# Designing a minibinder for a Rhizobium leguminosarum response regulator

The target was a response regulator from Rhizobium leguminosarum.

Target sequence: MANRLPASVLLLEDEAIIAIDAEEMLAACGVSQVSTHGSEDAALAWLSTNTPDLAIIDARLKDGLCSGVAGHLVERAIPFIVYSGDMGGAAAEDGSFGKGVWLSKPCTPGQFEETIRQAMASIPEA

Starting minibinder: GKKRIIPSFYPRTGEVKVRKPDKLSEEDKKIVDQVLSIIYFIAKTMPDKDSAIKYLRKFMKRVNEVLPDYLIELIVQN

Modelled complex:
């Protein structure tokens, strides 16, 4: 099967250094159209007029869990990665996050790319 | 008093001049720790030294564009 990479990615991460690392890992696998937002409200606003091919979300921002974004992604059948430093926390109990592919921080560019391809494959092609 | 400033994710122009604070804030320490942790992780886990250097050069270029000079100096010293 052909490996599929997203053309556009939504990145939800409120820590600049972590966001830079994620953006560089995306660039390393050929994804350069990345929309990065540091709050749930900003991400939801962007989603109201845009549809990414994939989202990468930190389940836990400084303001709390991003359950609203996760639910929105599920509702629109947008594939997503839950990129988390805490794989077993309260986010694991929220059913919306369970629809995403989970990836532990930190990871190598190779692991990041593999997880992206896994998330893209989880959505049936029409 | 002096305040720490972290530039926005995508600084568009020039250097942001930020005064060195009297003490490092907890957020400043966290930022330095995050950068050093990523450097260490890449150095330990990439398949070869050339791959690690190539990635870290790109990563640090981006970090240098975002962080104030006093934090860059601390990172370089460690």
């Amino acid at each position: 099967m052909a490996n599929r990479l997203p053309a556009s990615v939504l990145l939800l991460e409120d820590e600049a250094i972590i966001a830079i690392d994620a953006e560089e890992m995306l660039a390393a696998c050929g994804v350069s159209q990345v929309s990065t937002h540091g709050s749930e409200d900003a991400a939801l606003a962007w989603l109201s007029t845009n549809t990414p091919d994939l989202a990468i979300i930190d389940a836990r921002l400084k303001d709390g869990l991003c359950s609203g974004v996760a639910g929105h992604l599920v509702e629109r059948a947008i594939p997503f990665i839950v990129y988390s430093g805490d794989m077993g926390g309260a986010a694991a109990e929220d059913g919306s996050f369970g629809k995403g592919v989970w990836l532990s921080k930190p990871c190598t560019p190779g692991q990041f790319e593999e997880t992206i391809r896994q998330a893209m494959a989880s959505i049936p092609e029409a | 008093g002096k305040k720490r400033i972290i530039p926005s994710f995508y600084p568009r122009t020039g250097e942001v001049k930020v005064r060195k604070p009297d003490k490092l804030s907890e957020e400043d320490k966290k930022i330095v720790d995050q950068v050093l942790s990523i450097i260490y992780f890449i150095a330990k886990t990439m398949p070869d030294k050339d791959s690690a250097i190539k990635y870290l050069r790109k990563f640090m270029k981006r970090v240098n564009e975002v962080l104030p000079d006093y934090l860059i100096e601390l990172i370089v010293q460690n």

All structures and binding effects here were computed rather than measured, so they may be mistaken.

## The binder's second helix and the target's Ile20

The first design gave the binder tryptophan in place of Tyr10 and methionine in place of Phe59. The way I see it, this was a predicted loss for binding against the starting sequence, which remained the reference. Trp10, on a strand, gained contact with the target's Ala16, but the binder shifted. Phe59, in the second helix, had rested against the target's Ile20 and Asp21, which methionine only grazed. A flexible chain may have covered that surface less well than a flat ring.

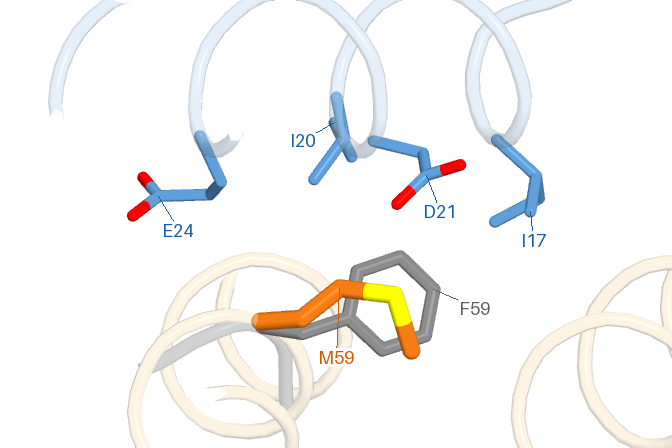
Methionine in place of Phe59 near Ile17, Ile20, Asp21 and Glu24, with the old side chain gray, the new one orange and target residues blue. Only one of the repeated predictions is pictured each time, with dashes for its possible hydrogen bonds; some don't hold up in repeat predictions, and the text doesn't count them.

It would seem that arginine in place of Lys58, with serine in place of Phe59, left predicted affinity far lower than the reference's. Arg58 turned a faint contact with the target's Glu24 into a salt bridge. Little Ser59, however, hardly reached the target's Ile20, and the binder again moved. The added charge pair apparently could not make up for the missing ring.

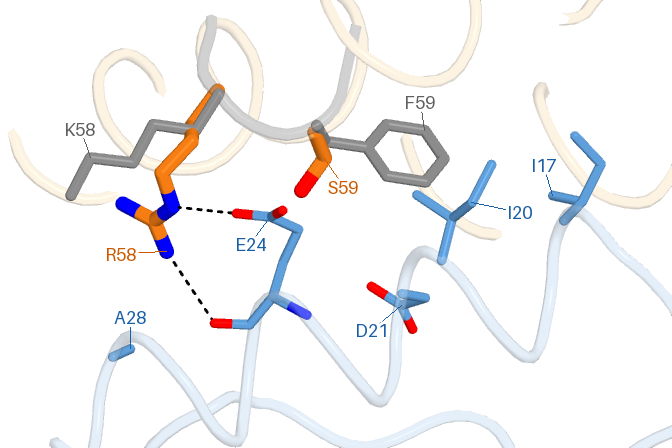
Serine in place of Phe59 and arginine in place of Lys58, with the target's Ile20, Asp21 and Glu24.

## The target's Asp21 and the binder's periphery

Computed against the reference, lysine in place of Ile42 and leucine in place of Val66 came out positive for binding, and both were kept. Ile42, in the first helix, had merely brushed the target's Pro109. Lysine formed a salt bridge with the target's Asp21 and a hydrogen bond to its Cys107 backbone, a natural fit for a long side chain with a positive tip. Leu66 met the target's Ile20 as valine had, and the binder's Met46 gained contact with the target's Thr108. Lysine made the more visible difference, but was not tested alone.

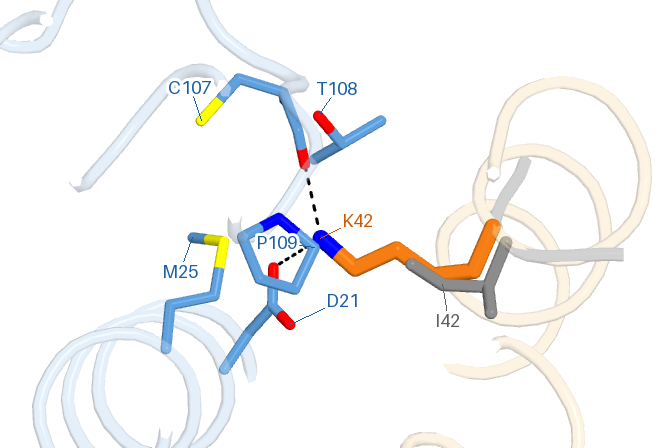
Lysine in place of Ile42 among the target's Asp21, Cys107 and Pro109.

The mutant with valine in place of Pro7 and arginine in place of Tyr40 was predicted to be strongly affinity-enhancing, and became the reference. Neither position, on the strand or in the first helix, touched the target consistently before or after. The binder's Ile38 picked up the target's Ile17, but the contacts did not explain so large a gain.

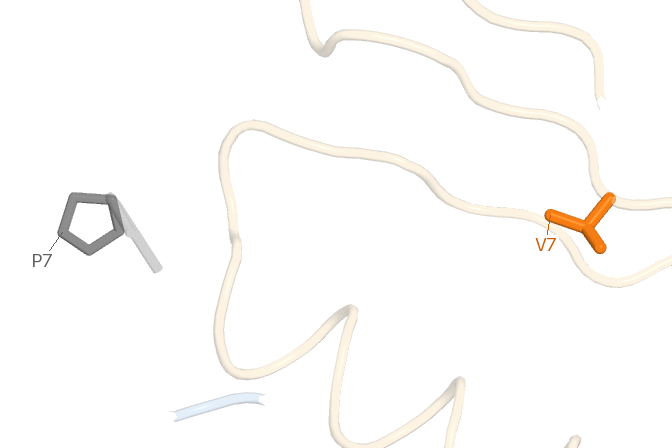
Valine in place of Pro7, with the old binder laid onto the new pose and no target residue close enough to draw.

I read alanine in place of Ile38, leucine in place of Phe41 and arginine in place of Lys42 as a predicted loss for binding. Ala38 gave up the target's Asp21 and nearly lost Ile17, while Leu41 kept the target's Pro106 but not Cys107. Arg42 preserved both of lysine's polar bonds. Shrinking two hydrophobic side chains may have loosened the fit, since the binder's Ile31, Met46 and Tyr55 also shed contacts.

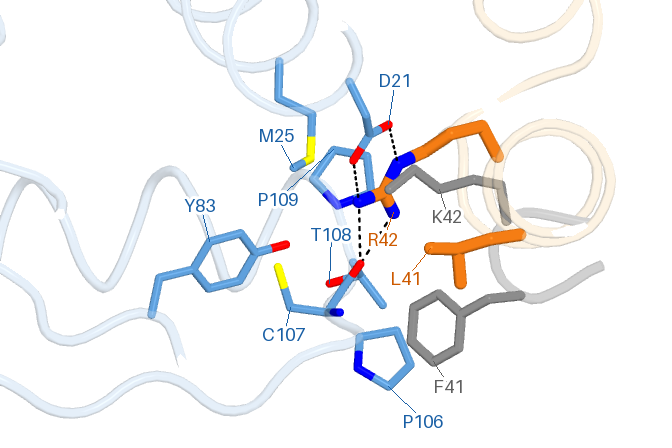
Arginine in place of Lys42 and leucine in place of Phe41, near the target's Asp21, Pro106 and Cys107.

Asparagine in place of Thr45, proline in place of Lys49 and glutamate in place of Ser51 appeared to leave predicted affinity higher, and all three entered the reference. Asn45 skimmed the target's Thr108 just as threonine had, and the other two positions, early in the second helix, stayed off the interface. Proline can suit the start of a helix, but the contacts offered no explanation.

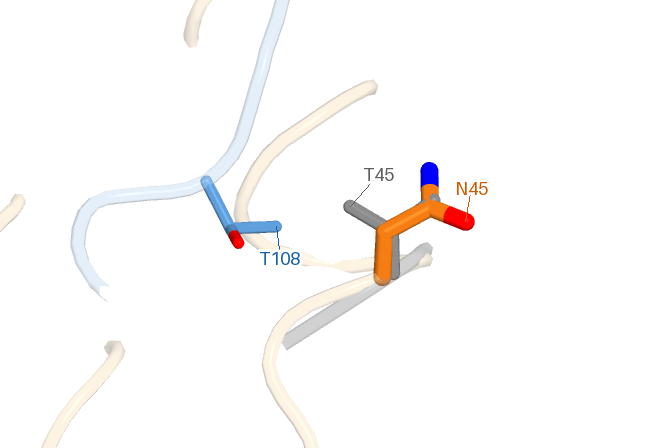
Asparagine in place of Thr45 beside the target's Thr108.

## Across the binder's two helices

Compared with the reference, valine in place of Gln34, histidine in place of Ile38 and arginine in place of Tyr55 were computed to be strongly negative for binding. No reliable arrangement of the complex emerged. Gln34 had hydrogen-bonded to the target's Glu15, and Ile38 had leaned on its Asp21. Tyr55 had hydrogen-bonded to that same Asp21 while lying across Glu24, Met25 and Pro109. Losing that broad ring may have mattered, though the three changes could not be separated.

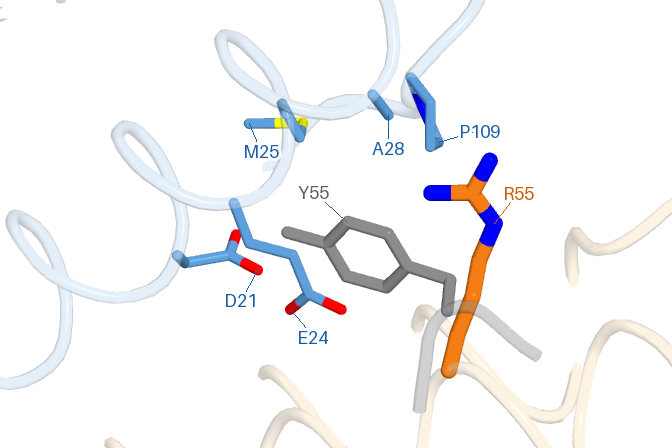
Arginine in place of Tyr55, with the target's Asp21, Glu24, Met25 and Pro109.

The design with valine in place of Ile38 and methionine in place of Leu67 was classed as neutral for predicted affinity, so the reference stood. Valine, branched like isoleucine but a carbon smaller, still reached the target's Asp21. Loop position 67 had by now lost its original contact with the target's Ile17, and methionine did not restore it.

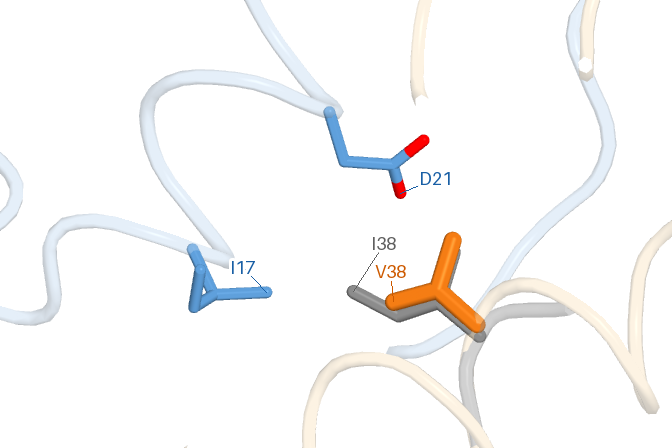
Valine in place of Ile38 near the target's Ile17 and Asp21.

To my eye, valine in place of Phe41, arginine in place of Lys42 and histidine in place of Phe59 amounted to a large predicted loss for binding. The binder's placement was too uncertain to read new contacts. Phe41 had covered the target's Pro106 and Cys107, Lys42 had bridged Asp21 and Cys107, and Phe59 had spanned Ile17, Ile20 and Asp21. Replacing both phenylalanines plausibly removed too much hydrophobic surface.

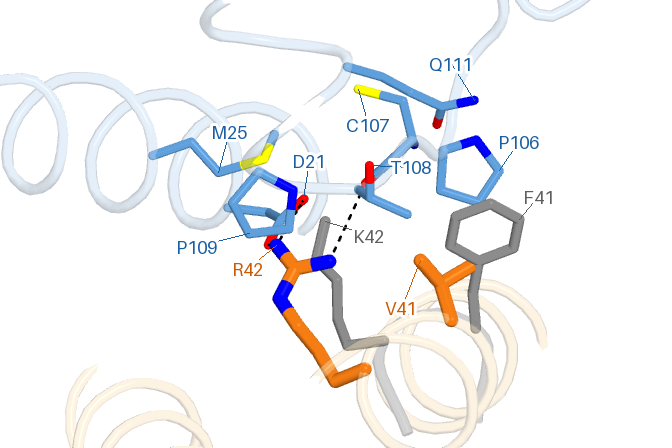
Arginine in place of Lys42 and valine in place of Phe41, by the target's Asp21, Pro106 and Cys107.

It would seem that arginine in place of Lys42, with lysine in place of Tyr55, left predicted affinity much lower. Arg42 kept the salt bridge to the target's Asp21 but missed the Cys107 backbone. Lys55 retained only a faint touch on the target's Pro109, and the binder's Met46 and Phe59 lost contacts too. Despite the acidic residues nearby, a positive chain seemed a poor substitute for the ring.

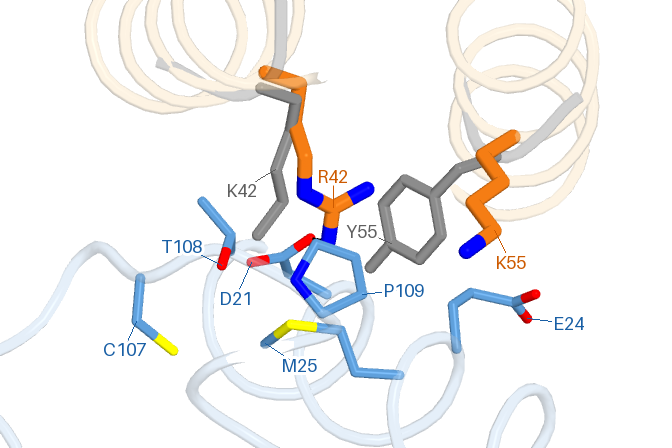
Arginine in place of Lys42 and lysine in place of Tyr55, with the target's Asp21, Met25, Cys107 and Pro109.

Computed against the reference, aspartate in place of Ser8 and glutamate in place of Arg40 were flat for binding and were not kept. Neither position engaged the target before or after. Reversing the charge at 40 made no evident difference, suggesting that the earlier gain did not depend on a positive charge there.

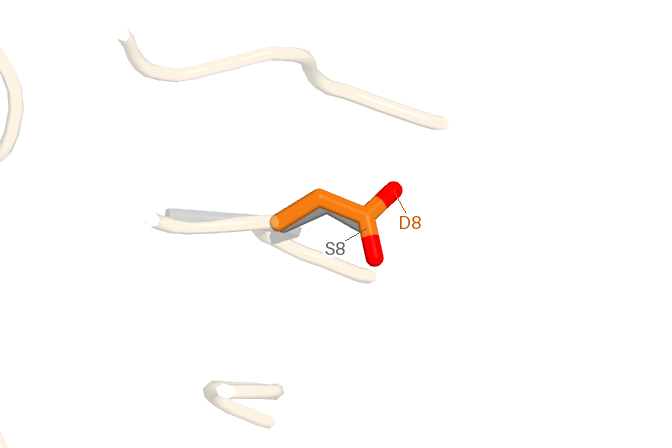
Aspartate in place of Ser8, with no target residue close enough to draw.

The mutant with serine in place of Asn45, tryptophan in place of Met46 and tryptophan in place of Phe59 was predicted to be strongly affinity-reducing. Ser45 still only skimmed the target's Thr108, while Trp46, in the loop between the helices, held Pro109 but lost Thr108. Trp59 kept phenylalanine's partners and added a hydrogen bond to the target's Ile17 backbone. The two large rings may have been awkward to accommodate, but the contacts hardly accounted for the drop.

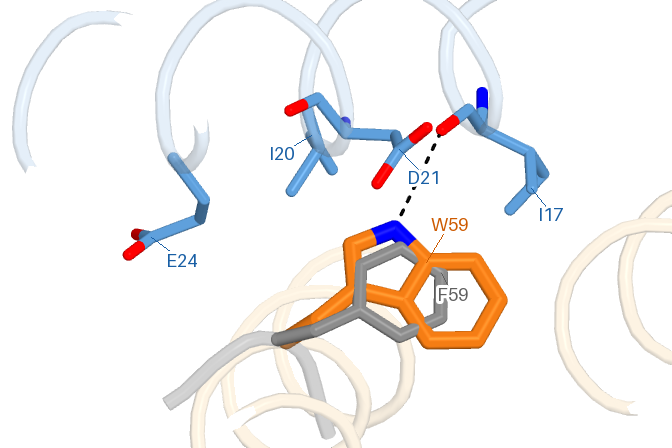
Tryptophan in place of Phe59 near the target's Ile17, Ile20 and Asp21.

## Along the target's Glu15 to Met25 stretch

The way I see it, arginine in place of Lys30 and phenylalanine in place of Tyr55 were a predicted non-event for binding, leaving the reference unchanged. Arg30, in the first helix, recovered a salt bridge to the target's Glu15 that lysine had made at the start but since lost. Phe55 gave up the hydrogen bonds to the target's Asp21 yet stayed against Glu24, Met25 and Pro109. The ring probably mattered more than its hydroxyl, although the salt bridge could have masked a cost.

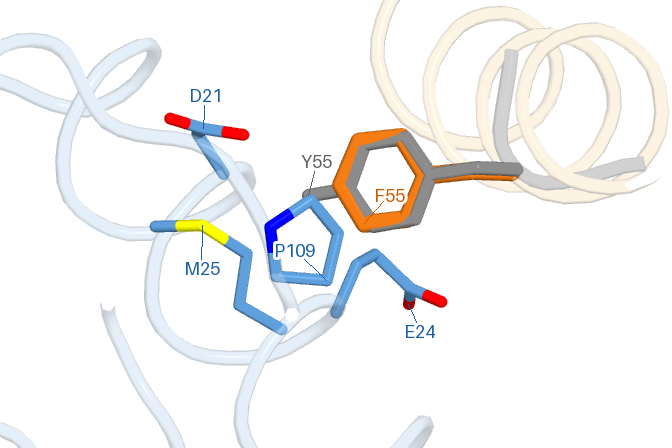
Phenylalanine in place of Tyr55 among the target's Asp21, Glu24, Met25 and Pro109.

Serine in place of Leu66 and isoleucine in place of Leu67 seemed to leave predicted affinity where it was, and neither was retained. Ser66 had only a weak contact with the target's Ile20, where leucine had nestled, and Ile67 just reached the target's Ile17. This end of the second helix looked tolerant.

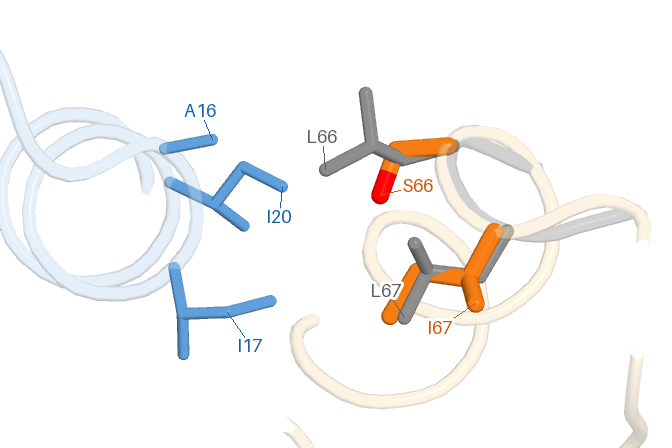
Serine in place of Leu66 and isoleucine in place of Leu67, near the target's Ala16, Ile17 and Ile20.

Against the reference, methionine in place of Gln34 and tyrosine in place of Ile38 were computed to be flat for binding, and were left behind. Met34 traded the hydrogen bond to the target's Glu15 for contact with Ile18, while keeping Ile17. Tyr38 extended beyond the target's Asp21 to Ile18 and Pro106, and the binder's Leu66 reached the target's Ala16. The wider coverage may simply have offset the lost bond.

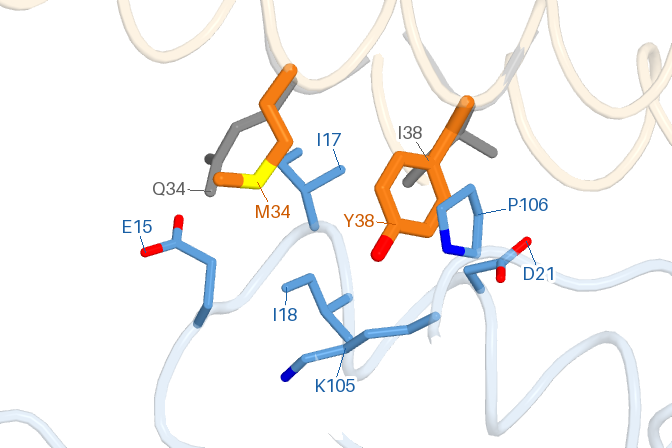
Tyrosine in place of Ile38 and methionine in place of Gln34, with the target's Glu15, Ile17, Ile18, Asp21 and Pro106.

The design with lysine in place of Tyr55 and methionine in place of Phe59 was classed as sharply affinity-reducing in the predictions, and yielded no trustworthy complex. Both rings that had covered the target's helix from Ile17 to Met25 were gone, and flexible chains presumably could not replace them.

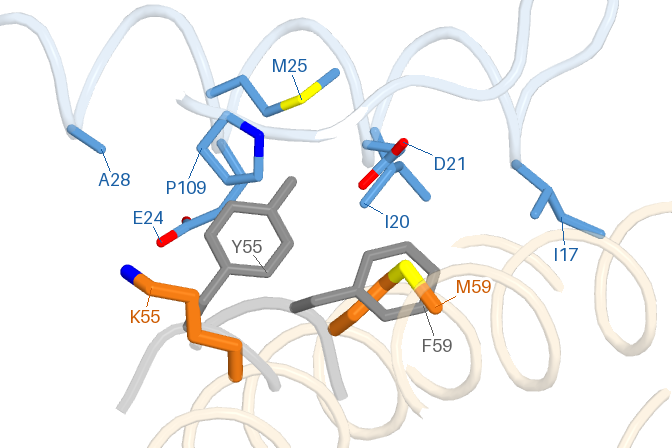
Lysine in place of Tyr55 and methionine in place of Phe59, with the target's Ile17, Ile20, Asp21, Glu24 and Met25.

## What this target wants from a binder

The best design was the sixth, carrying Val7, Arg40, Lys42, Asn45, Pro49, Glu51 and Leu66. It was predicted to bind far better than the start, with a confidently modelled interface.

Final sequence: GKKRIIVSFYPRTGEVKVRKPDKLSEEDKKIVDQVLSIIRFKAKNMPDPDEAIKYLRKFMKRVNELLPDYLIELIVQN

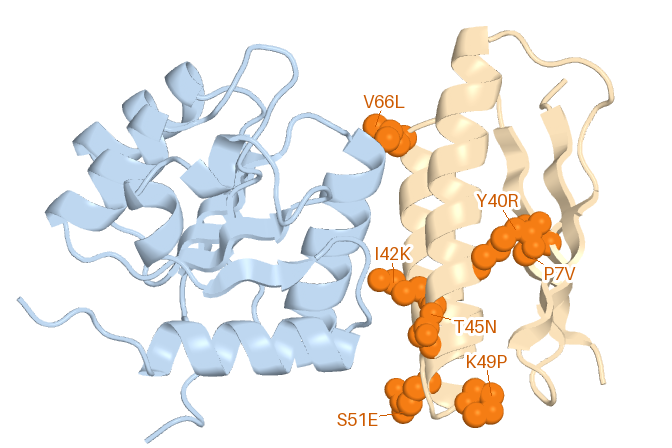
The final complex, with the target pale blue, the binder pale orange and side chains that differ from the start as orange spheres.

The predictions favored hydrophobic cover around a few polar anchors. The binder's Ile31, Val35 and Val63 met the target's Ile17, and its Met46 lay against Thr108 and Pro109. Lys42 paired with the target's Asp21 and the Cys107 backbone, while Arg62, never varied, paired with Glu23 and Glu24.

Above all, they favored aromatic rings on the binder: phenylalanine at 41 for the target's Pro106 and Cys107, tyrosine or phenylalanine at 55 for Met25 and Pro109, and phenylalanine at 59 for Ile17 and Ile20. Binder position 38 accepted isoleucine, valine or tyrosine, and 30, 34, 66 and 67 looked flexible.

The predictions argued against replacing Phe41 or Phe59, putting a positive side chain at 55, or using alanine or histidine at 38. Arginine at 42 also appeared only in designs that fared worse. Each of these came with other changes, so individual blame remained an inference. Extra contacts alone did not ensure better predicted binding, and the largest gain came from positions away from the interface.